User: The target is an HD domain-containing protein from Methanomicrobiales, possibly one domain of a longer chain, and the binder is a nanobody. Each is numbered straight along the chain shown.
Target sequence: MREQDCIALLRHAGCSEGVIAHCRAVRDLALTYASNPIVDRDLVEAGALLHDIGRGVTHDLHHAEAGGAICRSLGLDDAVAAIVERHIGAGLTTDECSILNLTPCDCMPRTLEEKIVAHADNLVKGTRIITLEERLVRAIALPRRQRKRIYRLALEVELLR
Starting nanobody: QVQLQESGGGSVQPGGSLTLSCAASGYTSSITIMGWFRQAPGKENEGVAAILLSTGFTTYADSVKGRFTISRDNAKDTVYLRMNSLKPEDTAIYYCASFSLRRLLLDDFEYWGQGTQVTVSS

Predicted structure:
Amino acid sequence: MREQDCIALLRHAGCSEGVIAHCRAVRDLALTYASNPIVDRDLVEAGALLHDIGRGVTHDLHHAEAGGAICRSLGLDDAVAAIVERHIGAGLTTDECSILNLTPCDCMPRTLEEKIVAHADNLVKGTRIITLEERLVRAIALPRRQRKRIYRLALEVELLR
Amino acid sequence: QVQLQESGGGSVQPGGSLTLSCAASGYTSSITIMGWFRQAPGKENEGVAAILLSTGFTTYADSVKGRFTISRDNAKDTVYLRMNSLKPEDTAIYYCASFSLRRLLLDDFEYWGQGTQVTVSS
Repeated sequence: MREQDCIALLRHAGCSEGVIAHCRAVRDLALTYASNPIVDRDLVEAGALLHDIGRGVTHDLHHAEAGGAICRSLGLDDAVAAIVERHIGAGLTTDECSILNLTPCDCMPRTLEEKIVAHADNLVKGTRIITLEERLVRAIALPRRQRKRIYRLALEVELLR
Repeated sequence: QVQLQESGGGSVQPGGSLTLSCAASGYTSSITIMGWFRQAPGKENEGVAAILLSTGFTTYADSVKGRFTISRDNAKDTVYLRMNSLKPEDTAIYYCASFSLRRLLLDDFEYWGQGTQVTVSS
């Protein structure tokens, strides 16, 4: 899927130009982890561009599940929808989703492409790339287990560069 | 290899102020982040404030923004939490924590103090 097609889908879903600019910045960073041939670079690009498509309908944590539903209703590959659903922080377990009043599902990133997009999103604030250290300082309000998962995800993905 | 010692806890009335301090010792050159956490009876540990030592960037939980300030002593491995406009909801054991991101072993990632009690009661 070409970038122009992804941007058109974001606009059609109601995403602001600020959200679109953020998704482009996340895609640019995510592709720096996609040089290894075991990574599906086209999937990383599409997943990163579309990861916040649910922000067309909501800006709270529901945007991940809403975005997955939007991707499926558009007939996009399930692999893209999975990236979108699993991009919050370093993933959410079924119990964590329930506590947060989200649909109970295992929203932990599993594939390399899912992990790359989630990690890249963690290191982009608006359109600015931040350090892992700043990301973890900004995560002070998260439960300890979620902060540790962000750190572990970063260690894993940074090995791909 | 990093040891943290909190001080400054105590009892105050609502609207009062306290300043907590946390002195780090041992292998302090590895520390990248220092922060304050609290645990009220029957509640999970929650992050309150953190500071990135290299840049001075700070962040706060929404519940304490505008009332609490984290700061550091540039000459010492010490951070402070200045707490103003204290509320009964701020009653908790406050823990200092340090994070050493240059170490990749997870059991060396975080170091915690023993905690200091803050009680806000009418």
Where on the target does this nanobody sit?

Expert: On a mostly helical surface. The target's helices contribute L132, E133, E134, L136, V137, R138, R144, R147, K148, Y151, R152 and L155, and a loop adds I140 and A141. So greasy patches lie beside an acidic pair, E133 and E134, and a strongly basic stretch. On the binder, I33 in CDR1 packs against E133 and V137, while CDR2 covers E133 through I140 with A50, L52, F57 and T59. In CDR3, L101, L106 and F109 meet Y151, and E110 forms a salt bridge with R144. All structures and binding verdicts here are computed from modelled interfaces, not measured.

User: Take that nanobody as the template. The first mutant is I33V+L101F+L104I. I33 touches E133 and V137, L101 packs on E133, L136 and Y151, and L104 only grazes L155. Does this raise, lower or preserve binding?

Expert: It lowers it, by prediction, so the template stays. V33 keeps V137 but loses E133. F101 holds E133 and L136 but no longer packs on Y151, though its backbone hydrogen bond there survives. I104 picks up K148 and Y151. The smaller valine may leave a gap, but with three changes together, none can be singled out.

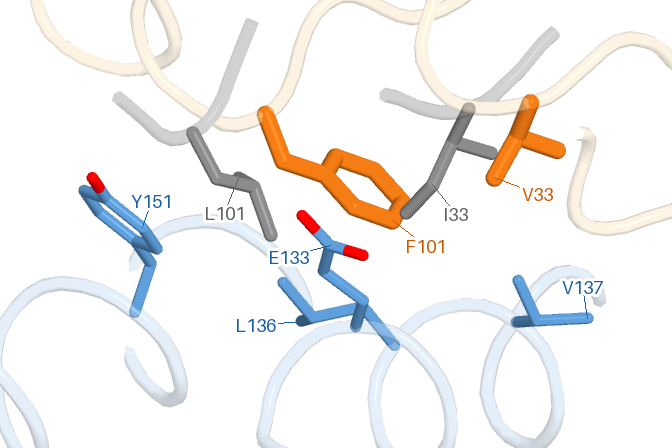
Close-up of I33V and L101F, with the old side chains gray, the new ones orange and target residues E133, L136, V137 and Y151 blue. Here and below, any dashes link polar atoms that lie close in one sampled model; the text goes by what most predictions agree on, which may be fewer bonds.

User: Now I33L alone. The template's I33 rests on E133 and V137, in the middle of the site. Could leucine there boost the binder's affinity?

Expert: No, it likely reduces binding, and by a large margin. The template is kept. The model finds no reliable placement for this mutant, so there are no new contacts to read. Leucine is as greasy as isoleucine and the same size but branches differently, which suggests that side-chain shape matters here.

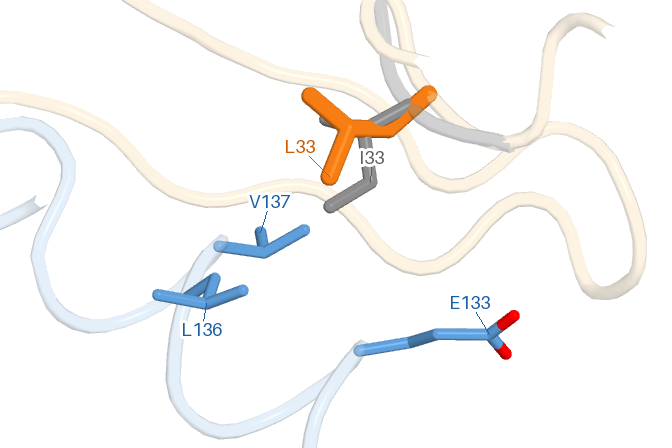
Close-up of I33L, with target residues E133, L136 and V137.

User: Next is L52N+L106P+F109W. In the template, L52 packs on E133, L106 on Y151 and R152, and F109 on Y151. Does the combination hurt binding?

Expert: Yes, the predicted loss is large, and the template is unchanged. Again the binder has no dependable pose. Asparagine gives up leucine's greasy surface, proline stiffens the backbone and tryptophan is bulkier than phenylalanine. Any of these could contribute, and the trial can't separate them.

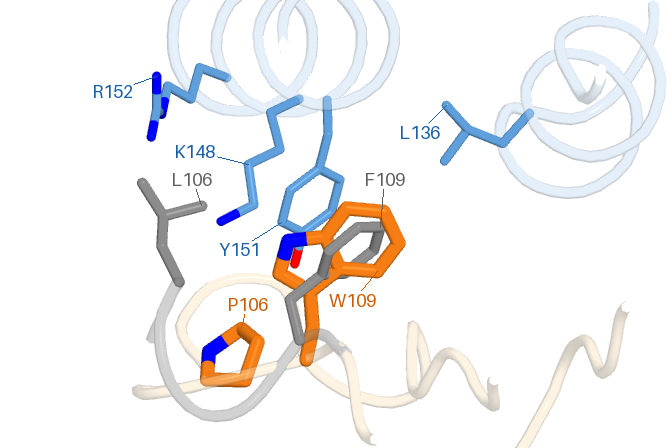
Close-up of L106P and F109W, with the mutant laid onto the earlier design's pose and target residues L136, K148, Y151 and R152.

User: What about L106Y by itself, given that L106 lies against Y151 and R152? Does it raise, lower or preserve binding?

Expert: It is predicted to preserve it, so the template carries on as it was. Y106 makes no lasting contact with the target, and T59 in CDR2 loses R138. Since the contacts of L106 vanish at little predicted cost, its side chain probably contributes little.

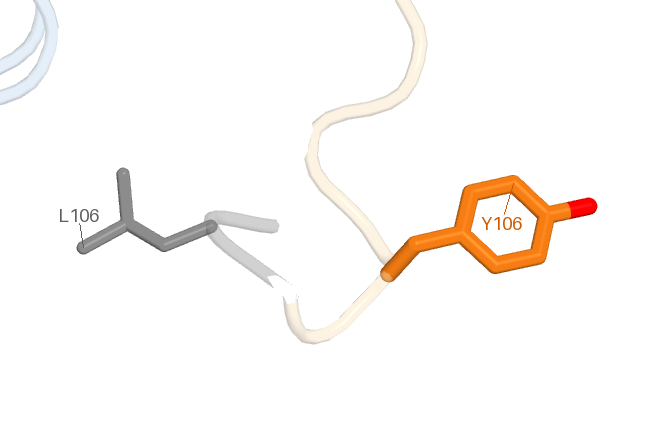
Close-up of L106Y, with the old binder laid onto the new pose and no target residue close enough to be drawn.

User: And L104F? The template's L104 has only a faint contact with L155. Could a larger aromatic ring there boost binding?

Expert: No, predicted binding likely stays level, and the template isn't replaced. F104 finds no stable partner on the target, and T59 again loses R138. The likely reason is simple: this position sits at the margin, so extra greasy bulk has little to press against.

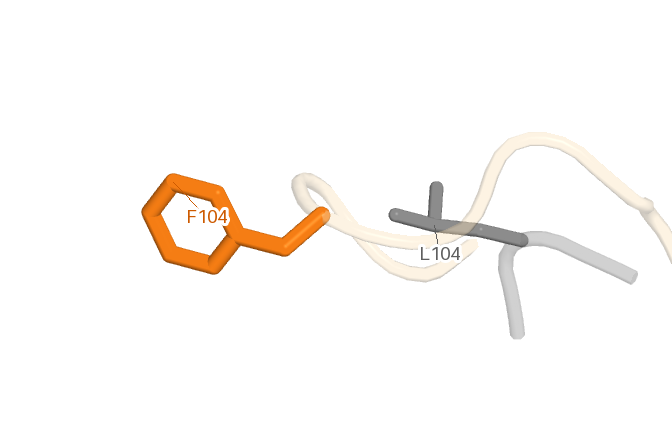
Close-up of L104F, with the old binder laid onto the new pose and no target residue close enough to be drawn.

User: Back to CDR1 with I33T. I33 packs on E133 and V137. Does threonine hurt the binder?

Expert: Yes, it is predicted to weaken binding, and the template stays. T33 still reaches V137 but not E133. The neighbouring T32 now packs on E133, while T59 loses R138. Threonine is smaller and more polar than isoleucine, so it probably fills this greasy spot less well.

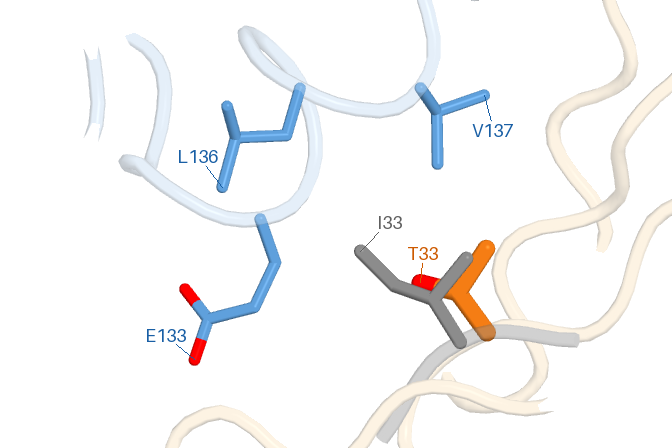
Close-up of I33T, with target residues E133, L136 and V137.

User: Next, R103Q in CDR3. R103 meets Y151 through a hydrogen bond from its backbone. Does the change raise, lower or preserve binding?

Expert: The prediction is that it preserves it, and the template remains. Q103 keeps the same backbone hydrogen bond. Around it, F109 gains K148 and E110 also packs on R144, while T59 loses R138. As the recorded bond doesn't involve the side chain, losing arginine's charge plausibly matters little.

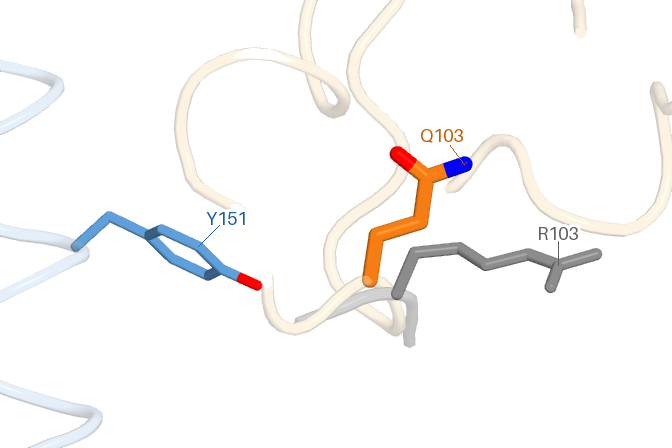
Close-up of R103Q, with target residue Y151.

User: Now E110D. In the template, E110 forms a salt bridge with R144 on the target. Could the shorter acid boost binding?

Expert: Yes, it likely boosts binding, so this mutant becomes the template. D110 keeps the salt bridge with R144, F109 gains K148, and T59 gives up R138. Aspartate has the same charge on a shorter side chain, which may suit this spot better, though the contacts alone don't settle why.

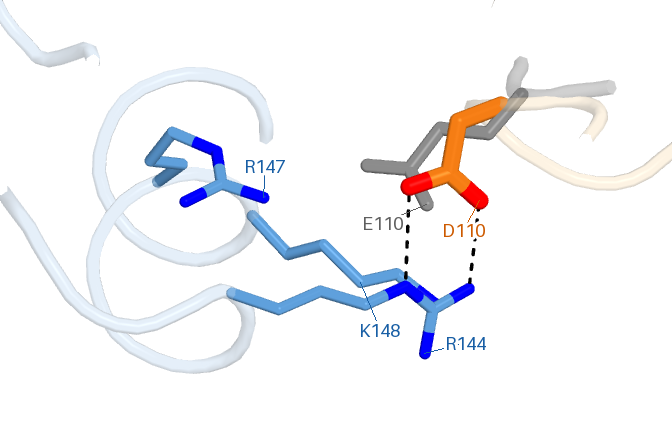
Close-up of E110D, with target residues R144, R147 and K148.

User: On that template, try L52N+F109W+D110E. L52 now packs on E133 and E134, F109 on K148 and Y151, and D110 pairs with R144. Does this mutant hurt binding?

Expert: Yes, the predicted drop is large, and the D110 template stands. No trustworthy pose emerges. E110 was tolerated in the starting design, so suspicion falls on N52 and W109, which also appeared together in the earlier failed trio. Which of them does the damage remains open.

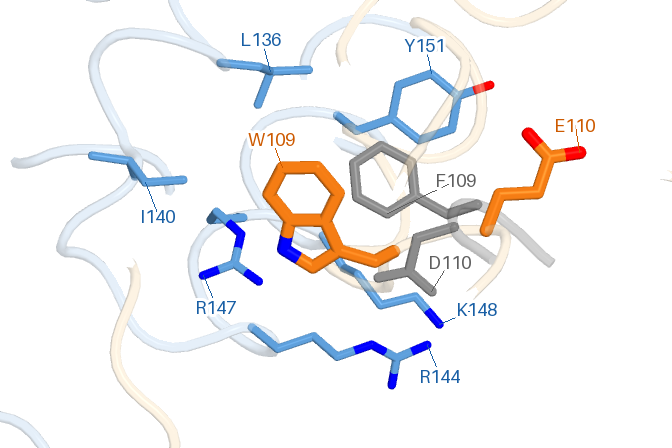
Close-up of F109W and D110E, with the mutant laid onto the earlier design's pose and target residues L136, I140, R144, R147, K148 and Y151.

User: In CDR2, consider F57L. F57 packs on E134, V137 and R138. Does leucine raise, lower or preserve binding?

Expert: It raises it, by prediction, and the mutant is the new template. L57 keeps all three contacts. Nearby, T32 gains E133 and L52 gains V137, while F37 and A50 lose I140. It seems a smaller, flexible greasy side chain is enough to cover this patch, and the aromatic ring isn't needed.

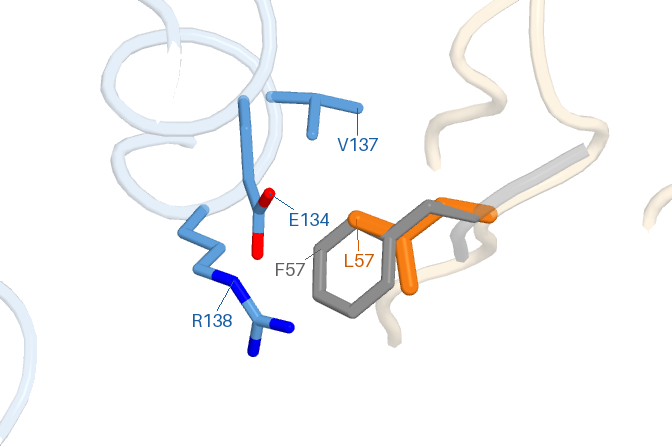
Close-up of F57L, with target residues E134, V137 and R138.

User: Then L105Y, in CDR3. L105 has just a light brush with Y151 and L155. Could tyrosine boost binding?

Expert: No, binding likely stays level in the prediction, and the template is retained. Y105 settles on no target residue, and T32 loses E133. As at position 104, the side chain looks peripheral, so changing its size and polarity has little effect.

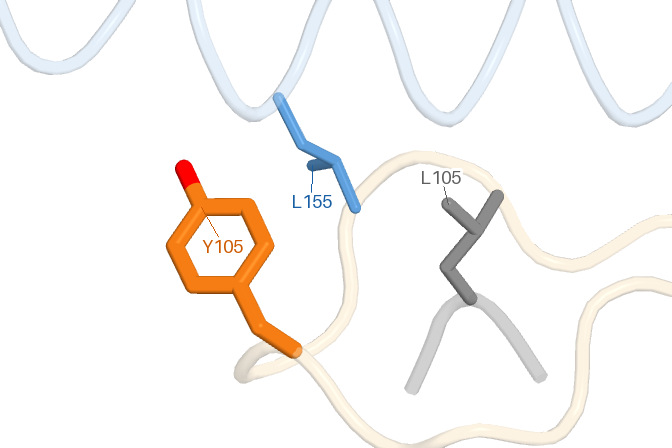
Close-up of L105Y, with the old binder laid onto the new pose and target residue L155.

User: Next, T32E in CDR1. The template's T32 packs on the target's E133. Does glutamate hurt binding there?

Expert: Yes, severely, according to the prediction, so the template keeps T32. The mutant has no confident placement. The plainest explanation is charge: E32 would put a second negative group near E133, and like charges repel.

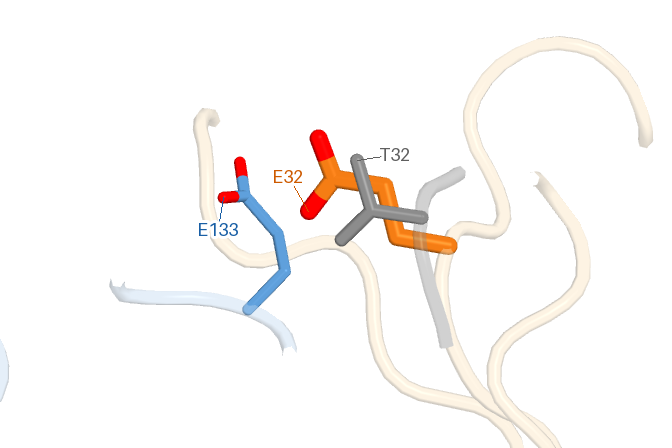
Close-up of T32E, with target residue E133.

User: Now T59Y+S100G+L101R. T59 packs on V137, R138 and I140, S100 is barely in touch with Y151, and L101 packs on E133, L136 and Y151. Does the set raise, lower or preserve binding?

Expert: It is predicted to raise it, and this mutant becomes the template. R101 packs on L132 and E133 and forms a salt bridge with E133, giving up L136 and Y151. Y59 keeps V137 and R138, and G100 has no steady contact. F37 and A50 regain I140, and A50 adds V137; T32 loses E133, I33 loses L136 and L52 loses V137. Pairing opposite charges at E133 is a likely help, but the gain belongs to the set.

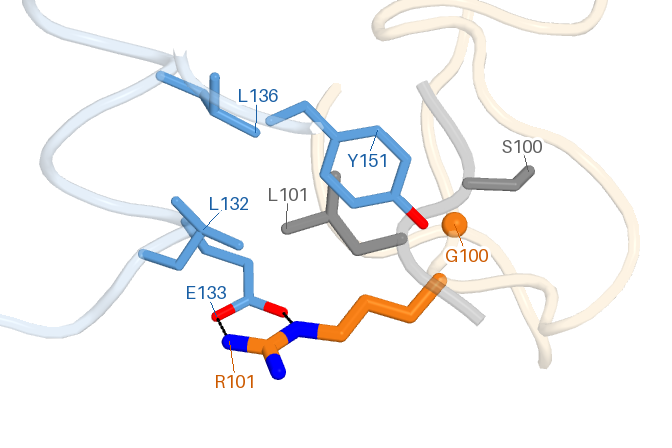
Close-up of S100G and L101R, with target residues L132, E133, L136 and Y151.

User: With that template, what of A50I? A50 is a small CDR2 residue packing on V137 and I140. Could a larger greasy side chain boost binding?

Expert: No, it likely reduces binding by a wide margin, and the template stays. The model can't place I50 with confidence. Although both neighbours are greasy, there is probably too little room for the added bulk.

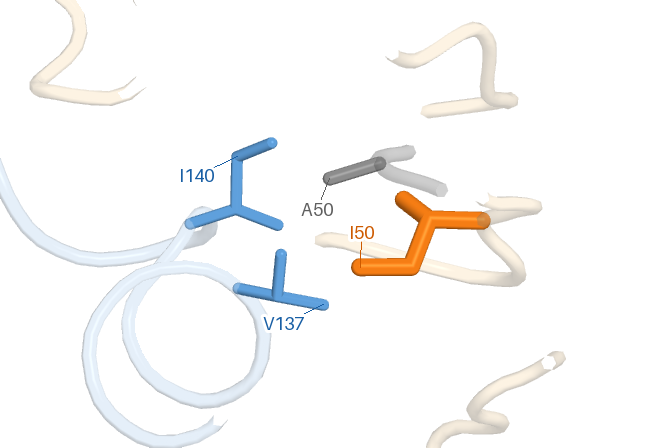
Close-up of A50I, with target residues V137 and I140.

User: Next, I33K+F99M+L106M. I33 packs on E133 and V137, F99 on L136 and Y151, and L106 makes a backbone hydrogen bond to R152. Does this hurt the binder?

Expert: Yes, the predicted loss is large, and the template holds. No reliable pose is found. Lysine could in principle attract E133, but it also puts a charge beside greasy V137, and methionine removes F99's aromatic ring. The blame can't be divided among the three.

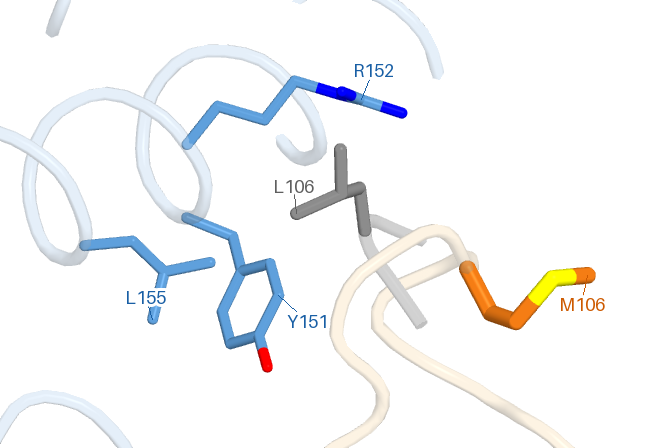
Close-up of L106M, with target residues Y151, R152 and L155.

User: Finally for position 101, R101L restores leucine while keeping Y59 and G100. R101 packs on L132 and E133 and has the salt bridge with E133. Does this raise, lower or preserve binding?

Expert: It is predicted to lower it, so R101 stays. L101 packs on L132, E133, L136 and Y151, and F109 gains R147, K148 and Y151. Yet the salt bridge is gone, L52 loses E134, L57 loses R138 and F99 loses Y151. Broader greasy contact apparently doesn't make up for the lost charge pairing. This isolates arginine as a help in this setting.

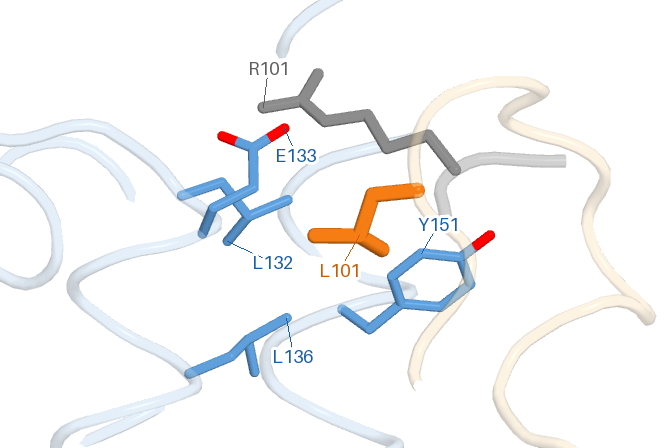
Close-up of R101L, with target residues L132, E133, L136 and Y151.

User: So which design comes out best overall?

Expert: The current template, which carries F57L+T59Y+S100G+L101R+E110D relative to the start. Its predicted binding is far better than the starting nanobody's.
Best design: QVQLQESGGGSVQPGGSLTLSCAASGYTSSITIMGWFRQAPGKENEGVAAILLSTGLTYYADSVKGRFTISRDNAKDTVYLRMNSLKPEDTAIYYCASFGRRRLLLDDFDYWGQGTQVTVSS

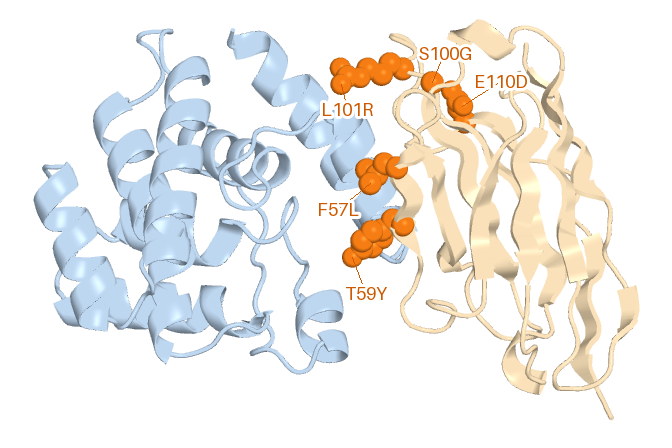
The whole final complex, with the target pale blue, the binder pale orange and the side chains that differ from the start shown as orange spheres.

User: What, then, does this target want from a binder?

Expert: The predictions favor a greasy core with charges matched around it. At position 33, isoleucine suits E133 and V137: leucine and threonine each do worse alone, and valine and lysine appear only in losing sets. Position 50 should stay small, as alanine is, beside V137 and I140. Leucine at 57 is preferred over phenylalanine against E134, V137 and R138. Keeping L52 and F109 is prudent, since N52 and W109 fail together twice, though neither is tested alone.

Around that core, E133 favors arginine at 101, and an acid at 32 is to be avoided. The basic stretch favors acids: in the final model D107 bridges K148 and R152, and D108 bridges R147, though neither is ever varied. Aspartate at 110 is preferred over glutamate, even though its bridge to R144 isn't among the final model's contacts. Y59 and G100 arrive only alongside R101, so their own value is unknown.

Positions 103, 104 and 105 each tolerate the single change tried, as 106 does tyrosine, so they offer freedom more than gain. Above all, more contact isn't automatically better: at 101, the right charge outweighs a wider greasy touch.